The target is a bacterial tellurite resistance TerB family protein; the sequence shown may be one domain of it: MTDESLLGRVATKLSEPPSYAEPGQKGSILTVAAASFGSKPTTDDVTQPTGFDPEAAALFEAVVESAYLVANADGHFDDTERAAFEQVVVTACQGAVEEGQVHALIEDLADLVQEDGIDKRIEMVARTISKVDHQQEVLRVASLLAQVSGGVSDEERDVLVKLQRAFELDDAALARALSEAEGAFAE

The starting binder is a nanobody, numbered sequentially along the chain: QVQLQESGGGVVGPGGSLRLACAFSGRIRAFSIMAWFRQTPGEERDFVAAIPWFGPGASYGDFVEGRFTITRDNAKNTVNLQMNFLKPEDTADYYCAAIGYRYYEGPKTYWGQGTQVTVSS

Co-folded model of the target and the binder:
């Protein structure tokens, strides 16, 4: 059984901005994106009724996919671990997304990885998450969510390195993300 | 792939009520909007109402003027449109739609076959 105290700590850290964030950032990239897609874009296209901001939704999906690819790195991401992952995402987003919504997203992402393979999915994530600040936060978010299974394994670290390279970030960026995730649970 | 089937259309007198239902099957995307549109012959489809499949927030076309209510039942995979105080101008084919987003594909819309509503004395 996954430790419920651990899931709560992970969700708490996922709702907080990184320690290196600029003053005034209200949450992590995951939670900011989730809170933003409830804003309705202005449009006169009668075939696309408003209900969410497509750019914020795309960012949320790509951030969740990045973390999913890391968590599923060795292919042994079972139903219990998947449910814990989904629960942590829902809890961290504090009502901006629903459990059924996150579950539907994870089901879709699992199909995409099966169809495309991990290298293609990393390429698509890197094309979607183009801002350097967001790319740096993705490494942190994925490192924190990897804690659901008890820490960052060698396989998960390999996927984090692939993300780092696809984002063209240096080794210091990855080291910061790992250190922040590990330090968050050193009490 | 989403499949949609409307029901509940018919003939009603002015001031009457009808309840349309849309049943759907298939996998619903995380960012899906369920909607009703209507169309009279020779015209563009008009937006009637929409509701996100997840989360709060219903929206309505201006002509609805508080007369219609869209609701959903996630457990039954249904979306309903309660139409009250119907006017002859509401006569149209009514279509259910599911509009889903995926970050690399943009929006994708699935349409039902439509159900006829006729308001006449």
């Amino acid at each position: 059984m996954t430790d419920e105290s651990l899931l709560g700590r992970v969700a708490t850290k996922l709702s907080e901005p990184p320690s290196y964030a600029e003053p005034g950032q209200k949450g992590s990239i995951l939670t900011v994106a989730a809170a933003s897609f409830g804003s309705k874009p202005t449009t006169d296209d009668v075939t696309q009724p408003t209900g969410f901001d497509p750019e914020a939704a795309a960012l949320f999906e790509a951030v969740v996919e990045s973390a999913y690819l890391v968590a599923n790195a060795d292919g042994h991401f079972d139903d219990t671990e998947r449910a814990a992952f989904e629960q942590v995402v829902v809890t961290a987003c504090q009502g901006a997304v629903e459990e059924g919504q996150v579950h539907a997203l994870i089901e879709d992402l699992a199909d995409l990885v099966q169809e495309d393979g991990i290298d293609k999915r990393i390429e698509m994530v890197a094309r979607t998450i183009s801002k350097v600040d967001h790319q740096q936060e993705v490494l942190r978010v994925a490192s924190l969510l990897a804690q659901v299974s008890g820490g960052v394994s060698d396989e998960e670290r390999d996927v984090l390195v692939k993300l780092q390279r696809a984002f063209e970030l240096d080794d210091a960026a990855l080291a910061r993300a790992l250190s922040e995730a590990e330090g968050a649970f050193a009490e | 792939q989403v499949q949609l089937q409307e029901s509940g259309g018919g003939v009603v007198g002015p001031g009457g009520s009808l309840r349309l239902a849309c049943a759907f099957s298939g996998r619903i995307r995380a960012f899906s909007i369920m909607a009703w549109f209507r169309q009279t012959p020779g015209e563009e489809r008009d937006f009637v109402a929409a509701i996100p499949w997840f989360g709060p927030g219903a929206s309505y076309g201006d002509f609805v003027e508080g007369r219609f209510t869209i609701t959903r039942d996630n457990a039954k995979n249904t979306v309903n449109l309660q139409m009250n105080f119907l006017k002859p101008e509401d006569t149209a084919d009514y279509y259910c739609a599911a509009i889903g987003y995926r970050y690399y594909e943009g929006p994708k819309t699935y349409w039902g076959q439509g159900t006829q509503v006729t308001v006449s004395s």

Every structure described here, and every effect on binding, comes from a computational model and its interface score, not from an experiment.

The first variant is Arg102Asn + Tyr103His, two neighboring replacements in CDR3. It scores level with the starting design, which therefore stays the working design. Before the change, binder Arg102 forms a salt bridge with target Asp108, while Tyr103 packs against Ala58, Glu61 and Thr128 and hydrogen-bonds to Glu61 (through its backbone), Glu65 and Arg121. Asn102 makes no lasting contact, and His103 only grazes Arg121, Met124 and Thr128. The binder also settles differently, with Arg27 now pairing with target Glu115 and Arg29 with Glu61. These new salt bridges may offset what CDR3 gives up.

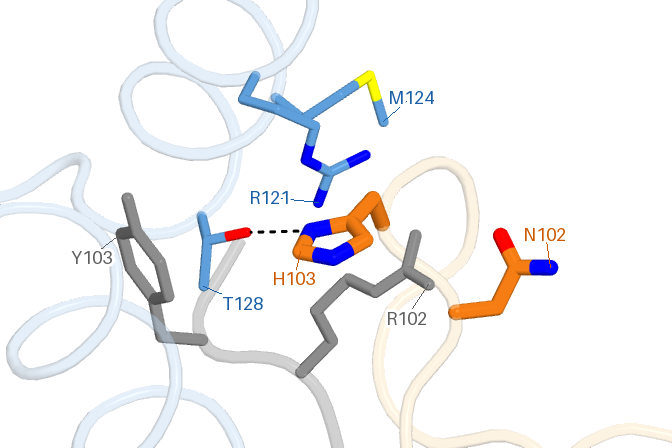
Arg102Asn + Tyr103His, with the old side chains in gray, the new ones in orange and target residues Arg121, Met124 and Thr128 in blue; the old binder is laid onto the new pose. Here and below, any dashes link polar atoms that lie close in one sampled model; only those that persist from model to model count as bonds in the text.

Phe31Gly, in CDR1, is predicted to weaken binding severely, and it is not kept. In the working design, Phe31 sits among target residues Phe37, Phe52, Ala57, Phe60 and Glu61, a largely greasy and aromatic setting. Glycine has no side chain to put there. The model no longer places the binder reliably, so the new contacts can't be read, but the loss of a large nonpolar group is a likely reason.

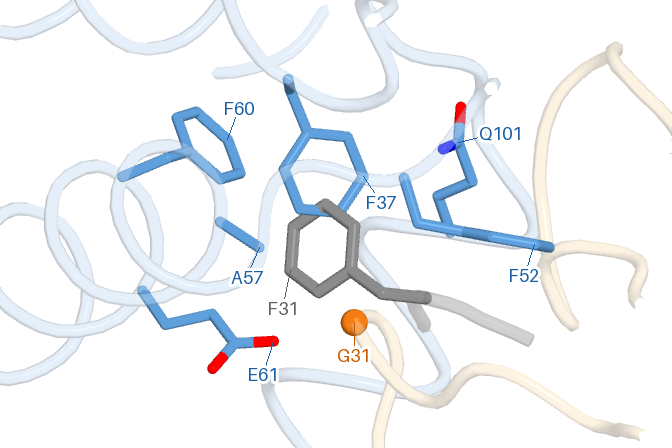
Phe31Gly, shown with target residues Phe37, Phe52, Ala57, Phe60, Glu61 and Gln101.

Ala50Ile + Ile99Ala enlarges a CDR2 side chain and trims one in CDR3. The pair scores far below the working design, which is unchanged. Both original residues lie close to target Pro49 but make only slight contact with it. With no dependable pose for the variant, the contacts don't explain the large predicted loss, nor can it be assigned to either replacement.

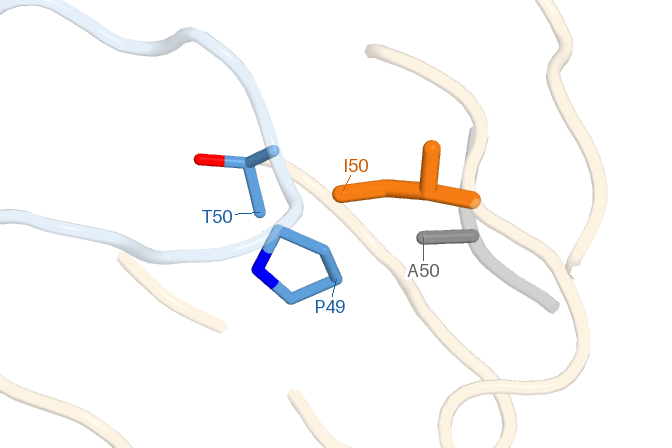
Ala50Ile, shown with target residues Pro49 and Thr50.

Phe31Glu is computed to be unfavorable, and the working design stands. The replacement swaps an aromatic ring for a negatively charged side chain, at a spot lined by target Phe37, Phe52, Ala57 and Phe60, with the acidic Glu61 alongside. The variant's pose is too uncertain to compare contacts. Placing a charge among nonpolar groups, and near another negative charge, probably counts against it.

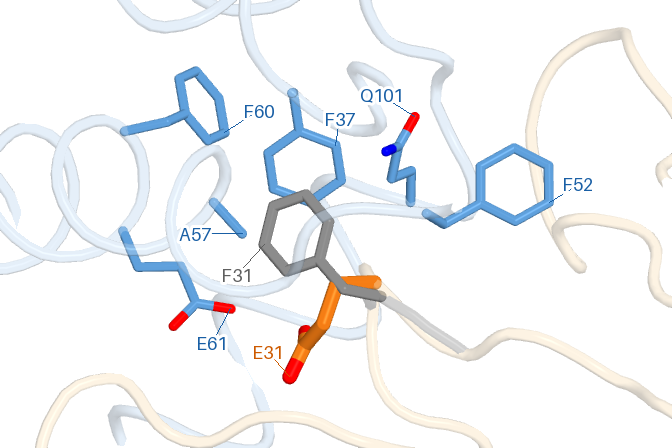
Phe31Glu, shown with target residues Phe37, Phe52, Ala57, Phe60, Glu61 and Gln101.

Phe31Tyr is expected to be a weaker binder than the working design, so it is dropped. Tyrosine keeps the ring and adds a hydroxyl. It still packs against target Phe37, Ala57 and Glu61, but no longer against Phe52 or Phe60. Two backbone hydrogen bonds disappear as well, from binder Ala30 to Gln101 and from Tyr103 to Glu61. The added polar group may fit poorly in such nonpolar surroundings.

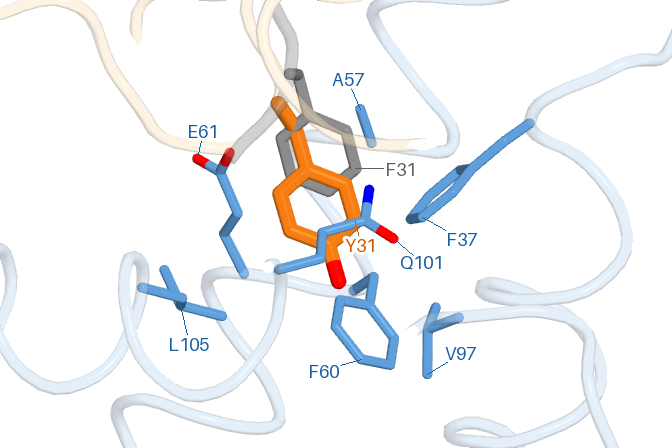
Phe31Tyr, shown with target residues Phe37, Ala57, Phe60, Glu61, Val97, Gln101 and Leu105.

Tyr101Ile, in CDR3, makes no real difference to the score, and the working design is retained. Tyr101 packs against target Phe52 and Pro54; Ile101 packs against Pro54, Ala57, Ala58 and Glu61. The binder shifts as a whole. Ala30 trades its backbone hydrogen bond to Gln101 for one to Asp108, and Arg27 loses its hydrogen bond to the backbone of Glu107. A nonpolar side chain appears acceptable here, with gains and losses roughly in balance.

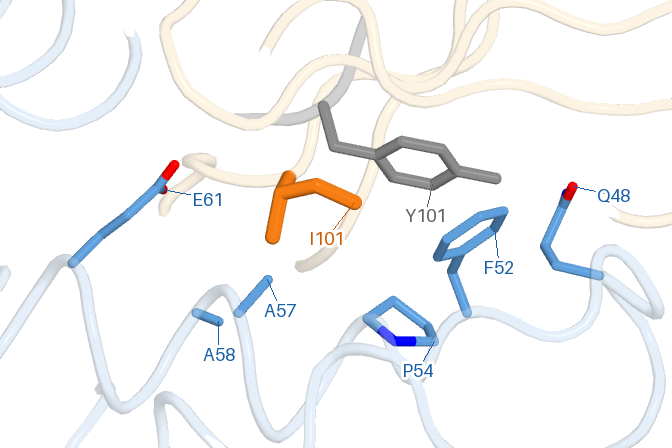
Tyr101Ile, shown with target residues Gln48, Phe52, Pro54, Ala57, Ala58 and Glu61.

Ile33Ala + Tyr101Phe joins a CDR1 replacement to one in CDR3. Together they are predicted to weaken binding, and neither is adopted. In the working design, Ile33 packs against target Phe52, and Tyr101 against Phe52 and Pro54. The variant has no trustworthy pose to show what replaces these contacts. Alanine offers less nonpolar surface than isoleucine, which may matter, but this result alone can't separate the two changes.

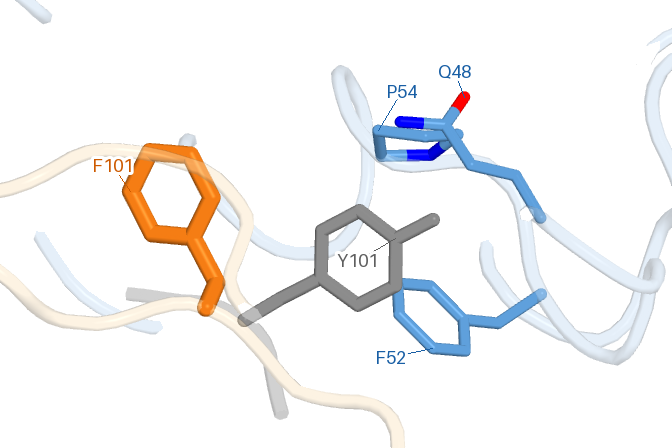
Tyr101Phe, laid onto the earlier design's pose, with target residues Gln48, Phe52 and Pro54.

Ala30Leu + Tyr104Ile, in CDR1 and CDR3, scores far below the working design, which remains in place. Ala30 is small and packs against target Gln101 and Leu105, with a backbone hydrogen bond to Gln101. Tyr104 packs against Leu112 and Met124. The model finds no settled arrangement for the variant. Leucine may be too bulky for Ala30's close-fitting spot, but the share of each replacement is unknown.

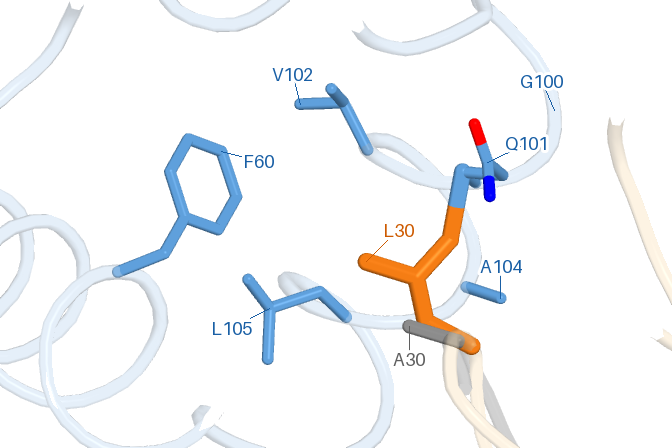
Ala30Leu, shown with target residues Phe60, Gly100, Gln101, Val102, Ala104 and Leu105.

Ala50Ser, in CDR2, leaves the computed score essentially where it was, and the working design is kept. Alanine and serine are both small, and each makes only light contact with target Pro49. Elsewhere, Ile33 gains packing against Thr50, while Arg27 loses its hydrogen bond to the backbone of Glu107 and Phe54 its packing against Ala104. So modest a change in size, at the edge of the contact area, plausibly has little effect.

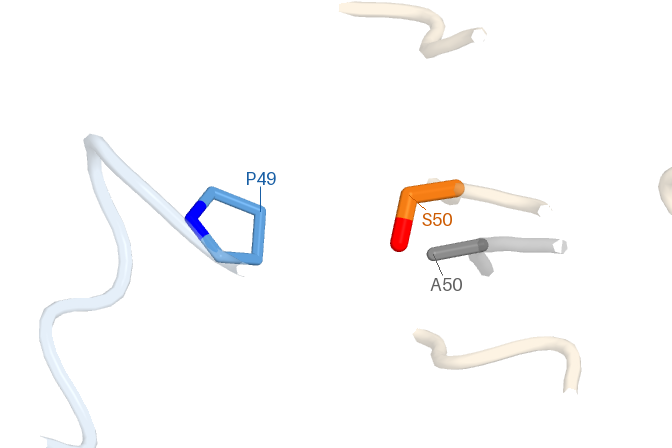
Ala50Ser, shown with target residue Pro49.

Phe31Asn scores below the working design and is not carried forward. Asparagine gains a hydrogen bond to target Glu61, but its packing shrinks to Phe52 alone, leaving Phe37, Ala57 and Phe60 without their former partner. Tyr103 also loses its backbone hydrogen bond to Glu61. One new polar contact seems not to repay the lost nonpolar packing.

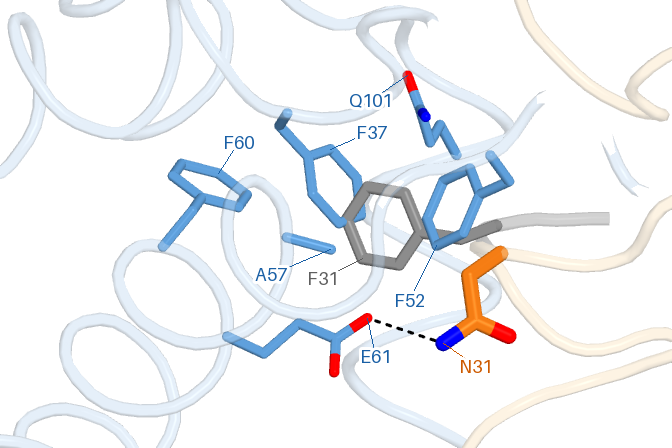
Phe31Asn, shown with target residues Phe37, Phe52, Ala57, Phe60, Glu61 and Gln101.

Phe31Ile + Pro56Asp pairs a CDR1 replacement with one in CDR2. The result is a predicted loss, so the working design does not change. Ile31 still packs against target Phe37, Phe52, Ala57 and Glu61, but not Phe60. Position 56 has no lasting target contact before or after, and Phe54 no longer packs against Ala104. Isoleucine is nonpolar but lacks an aromatic ring, which may be part of the cause; the effect of Asp56 can't be ruled out.

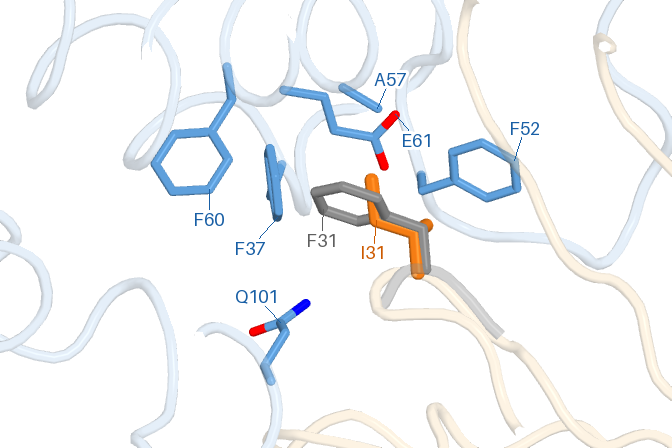
Phe31Ile, shown with target residues Phe37, Phe52, Ala57, Phe60, Glu61 and Gln101.

Tyr101Phe, on its own, is predicted to strengthen binding, and it becomes part of the new working design. The replacement removes only a hydroxyl. Phe101 still packs against target Pro54, though its contact with Phe52 drops out, so the contact list does not account for the gain. Losing a polar group that had no hydrogen bond to the target may help. The result also casts light on Ile33Ala + Tyr101Phe: since Tyr101Phe alone is favorable, the predicted harm in that pair traces to adding Ile33Ala.

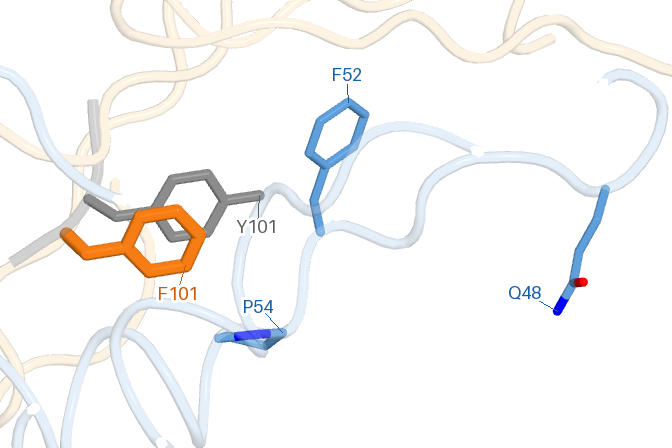
Tyr101Phe, shown with target residues Gln48, Phe52 and Pro54.

Pro52Tyr, in CDR2, is computed to be strongly unfavorable, and the working design carries on without it. Pro52 makes no lasting target contact, whereas Tyr52 packs against target Phe37, Gly38 and Phe52 and hydrogen-bonds to the backbone of Gly38 and Asp53. Yet the whole binder moves: Arg27 exchanges its salt bridge with Asp111 for one with Glu115, and Ala30 loses both its packing and its backbone hydrogen bond at Gln101. The large side chain may win local contacts by disturbing a better overall fit.

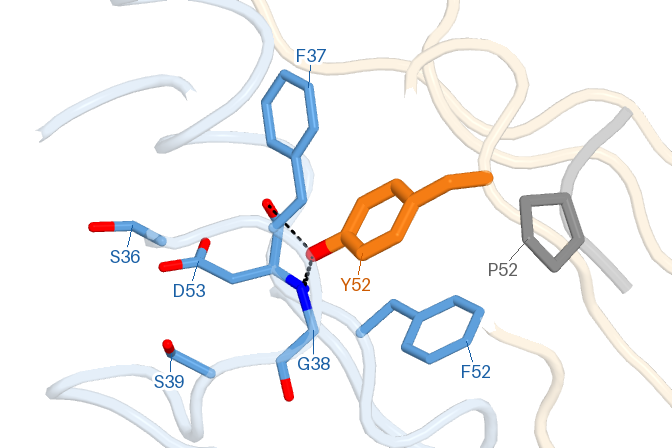
Pro52Tyr, shown with target residues Ser36, Phe37, Gly38, Ser39, Phe52 and Asp53.

Phe31Glu, now made alongside Phe101, scores far below the working design and is rejected. Phe31 here packs against target Phe37, Ala57, Phe60 and Glu61. Once more the glutamate variant yields no reliable pose, so its own contacts remain unknown. The likely explanation is the same as before: a negative charge suits neither the nonpolar residues nor the nearby Glu61.

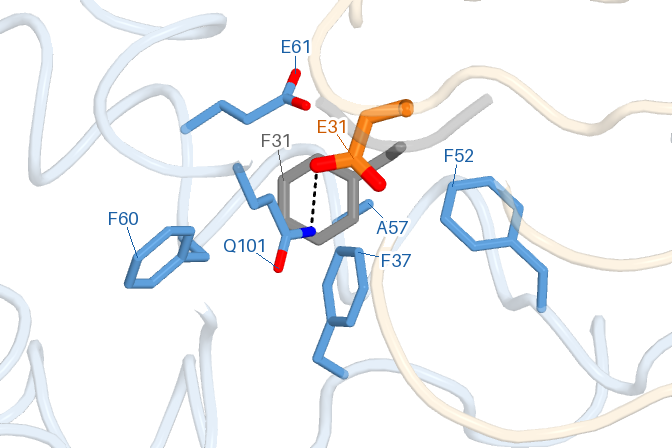
Phe31Glu in the design carrying Phe101, shown with target residues Phe37, Phe52, Ala57, Phe60, Glu61 and Gln101.

Arg29Pro, in CDR1, scores above the working design and is carried forward. Arg29 forms a salt bridge with target Asp108, and Pro29 does little more than brush against that residue. Meanwhile, Phe101 gains packing against Ala57, Ala58 and Glu61, although Arg102 loses contact with Leu112 and Tyr104 with Met124. The fuller packing of Phe101 may outweigh the lost charge pair.

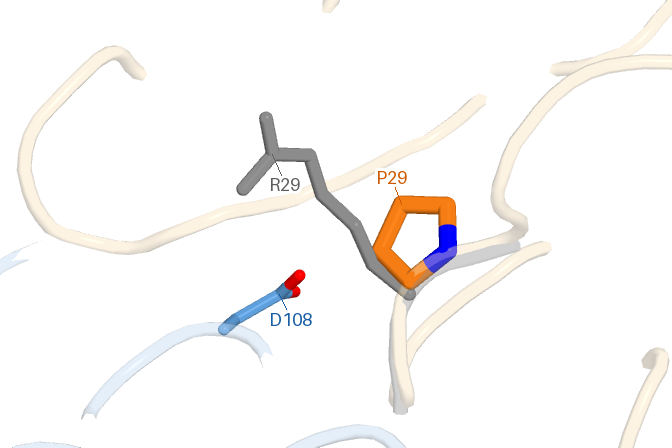
Arg29Pro, shown with target residue Asp108.

Ser32Val + Pro107Leu puts a nonpolar side chain at one position in CDR1 and another in CDR3. The pair is expected to be a stronger binder, and both replacements enter the working design. Neither original residue has a lasting target contact. Val32 now lightly touches target Phe52, Leu107 packs against the same residue, and the framework residue Phe47 gains packing against Pro49. Added nonpolar contact around Phe52 is a reasonable explanation, but the two contributions are not separated.

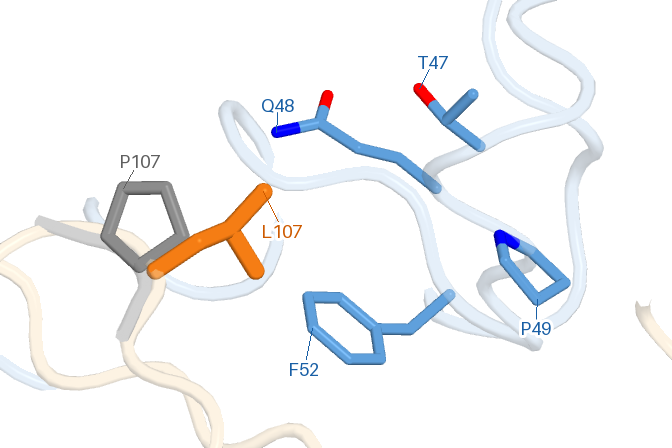
Pro107Leu, shown with target residues Thr47, Gln48, Pro49 and Phe52.

Pro29Arg restores the original CDR1 residue in the current background. It is computed to be unfavorable, so proline stays. Pro29 lightly touches target Ala104 and Asp108; Arg29 touches only Ala104, and no salt bridge with Asp108 returns. Ile33 also loses its packing against Gly51. A long charged side chain seems to bring little benefit here.

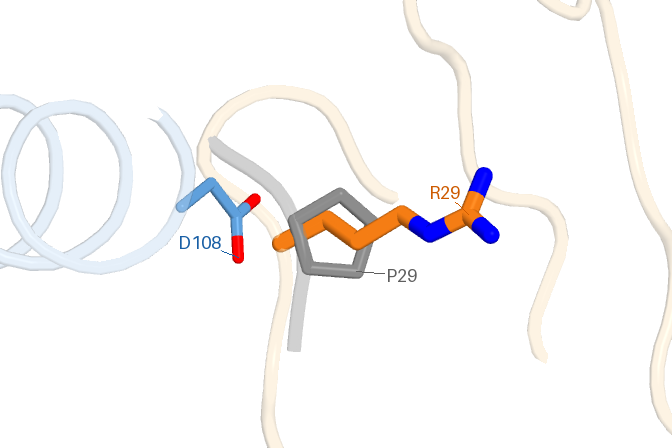
Pro29Arg, shown with target residue Asp108.

The best design overall is the one carrying Tyr101Phe, Arg29Pro and Ser32Val + Pro107Leu, predicted to bind far more strongly than the starting nanobody: QVQLQESGGGVVGPGGSLRLACAFSGRIPAFVIMAWFRQTPGEERDFVAAIPWFGPGASYGDFVEGRFTITRDNAKNTVNLQMNFLKPEDTADYYCAAIGFRYYEGLKTYWGQGTQVTVSS

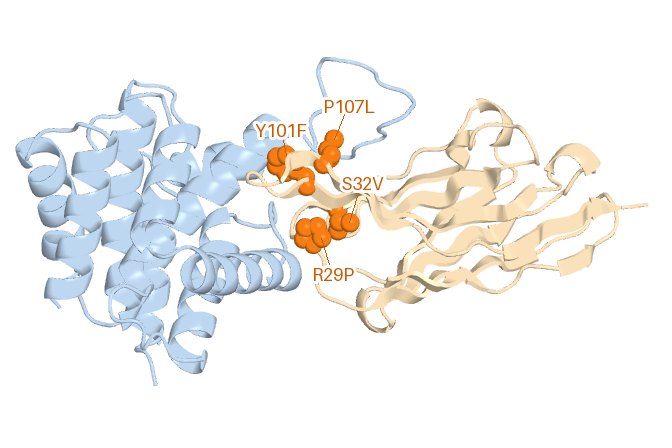
The whole final complex, with the target in pale blue, the binder in pale orange and the side chains that differ from the start as orange spheres.

For this target, the predictions favor a nonpolar, aromatic core to the interface. Binder position 31 is the clearest case: phenylalanine fits among target Phe37, Phe52, Ala57, Phe60 and Glu61, while glycine, glutamate, asparagine and even tyrosine all score lower. Isoleucine does too, though only tested together with Pro56Asp. Position 101 also favors phenylalanine, with tyrosine and isoleucine about equal behind it, and position 33 favors isoleucine over the smaller alanine.

Around target Phe52, nonpolar side chains at positions 32 and 107 look helpful as a pair. Position 29 favors proline over arginine in both backgrounds tried, even though arginine can reach Asp108. Arg27 and Arg102 face the acidic patch of Glu107, Asp108 and Asp111 in the final model, which suits their positive charge. Still, Arg27 is never varied, and losing Arg102 together with Tyr103 leaves the score level, so neither is shown to be essential.

The predictions advise against charged or polar replacements at position 31 and against a bulky tyrosine at position 52, whose new contacts come with a displaced binder. Position 50 tolerates small residues; whether isoleucine there is harmful remains open, because it was paired with Ile99Ala. The same doubt covers Ala30Leu and Tyr104Ile, which are best tested separately. More contacts alone do not guarantee a better predicted binder: what counts is a side chain that suits its surroundings and leaves the rest of the interface in place.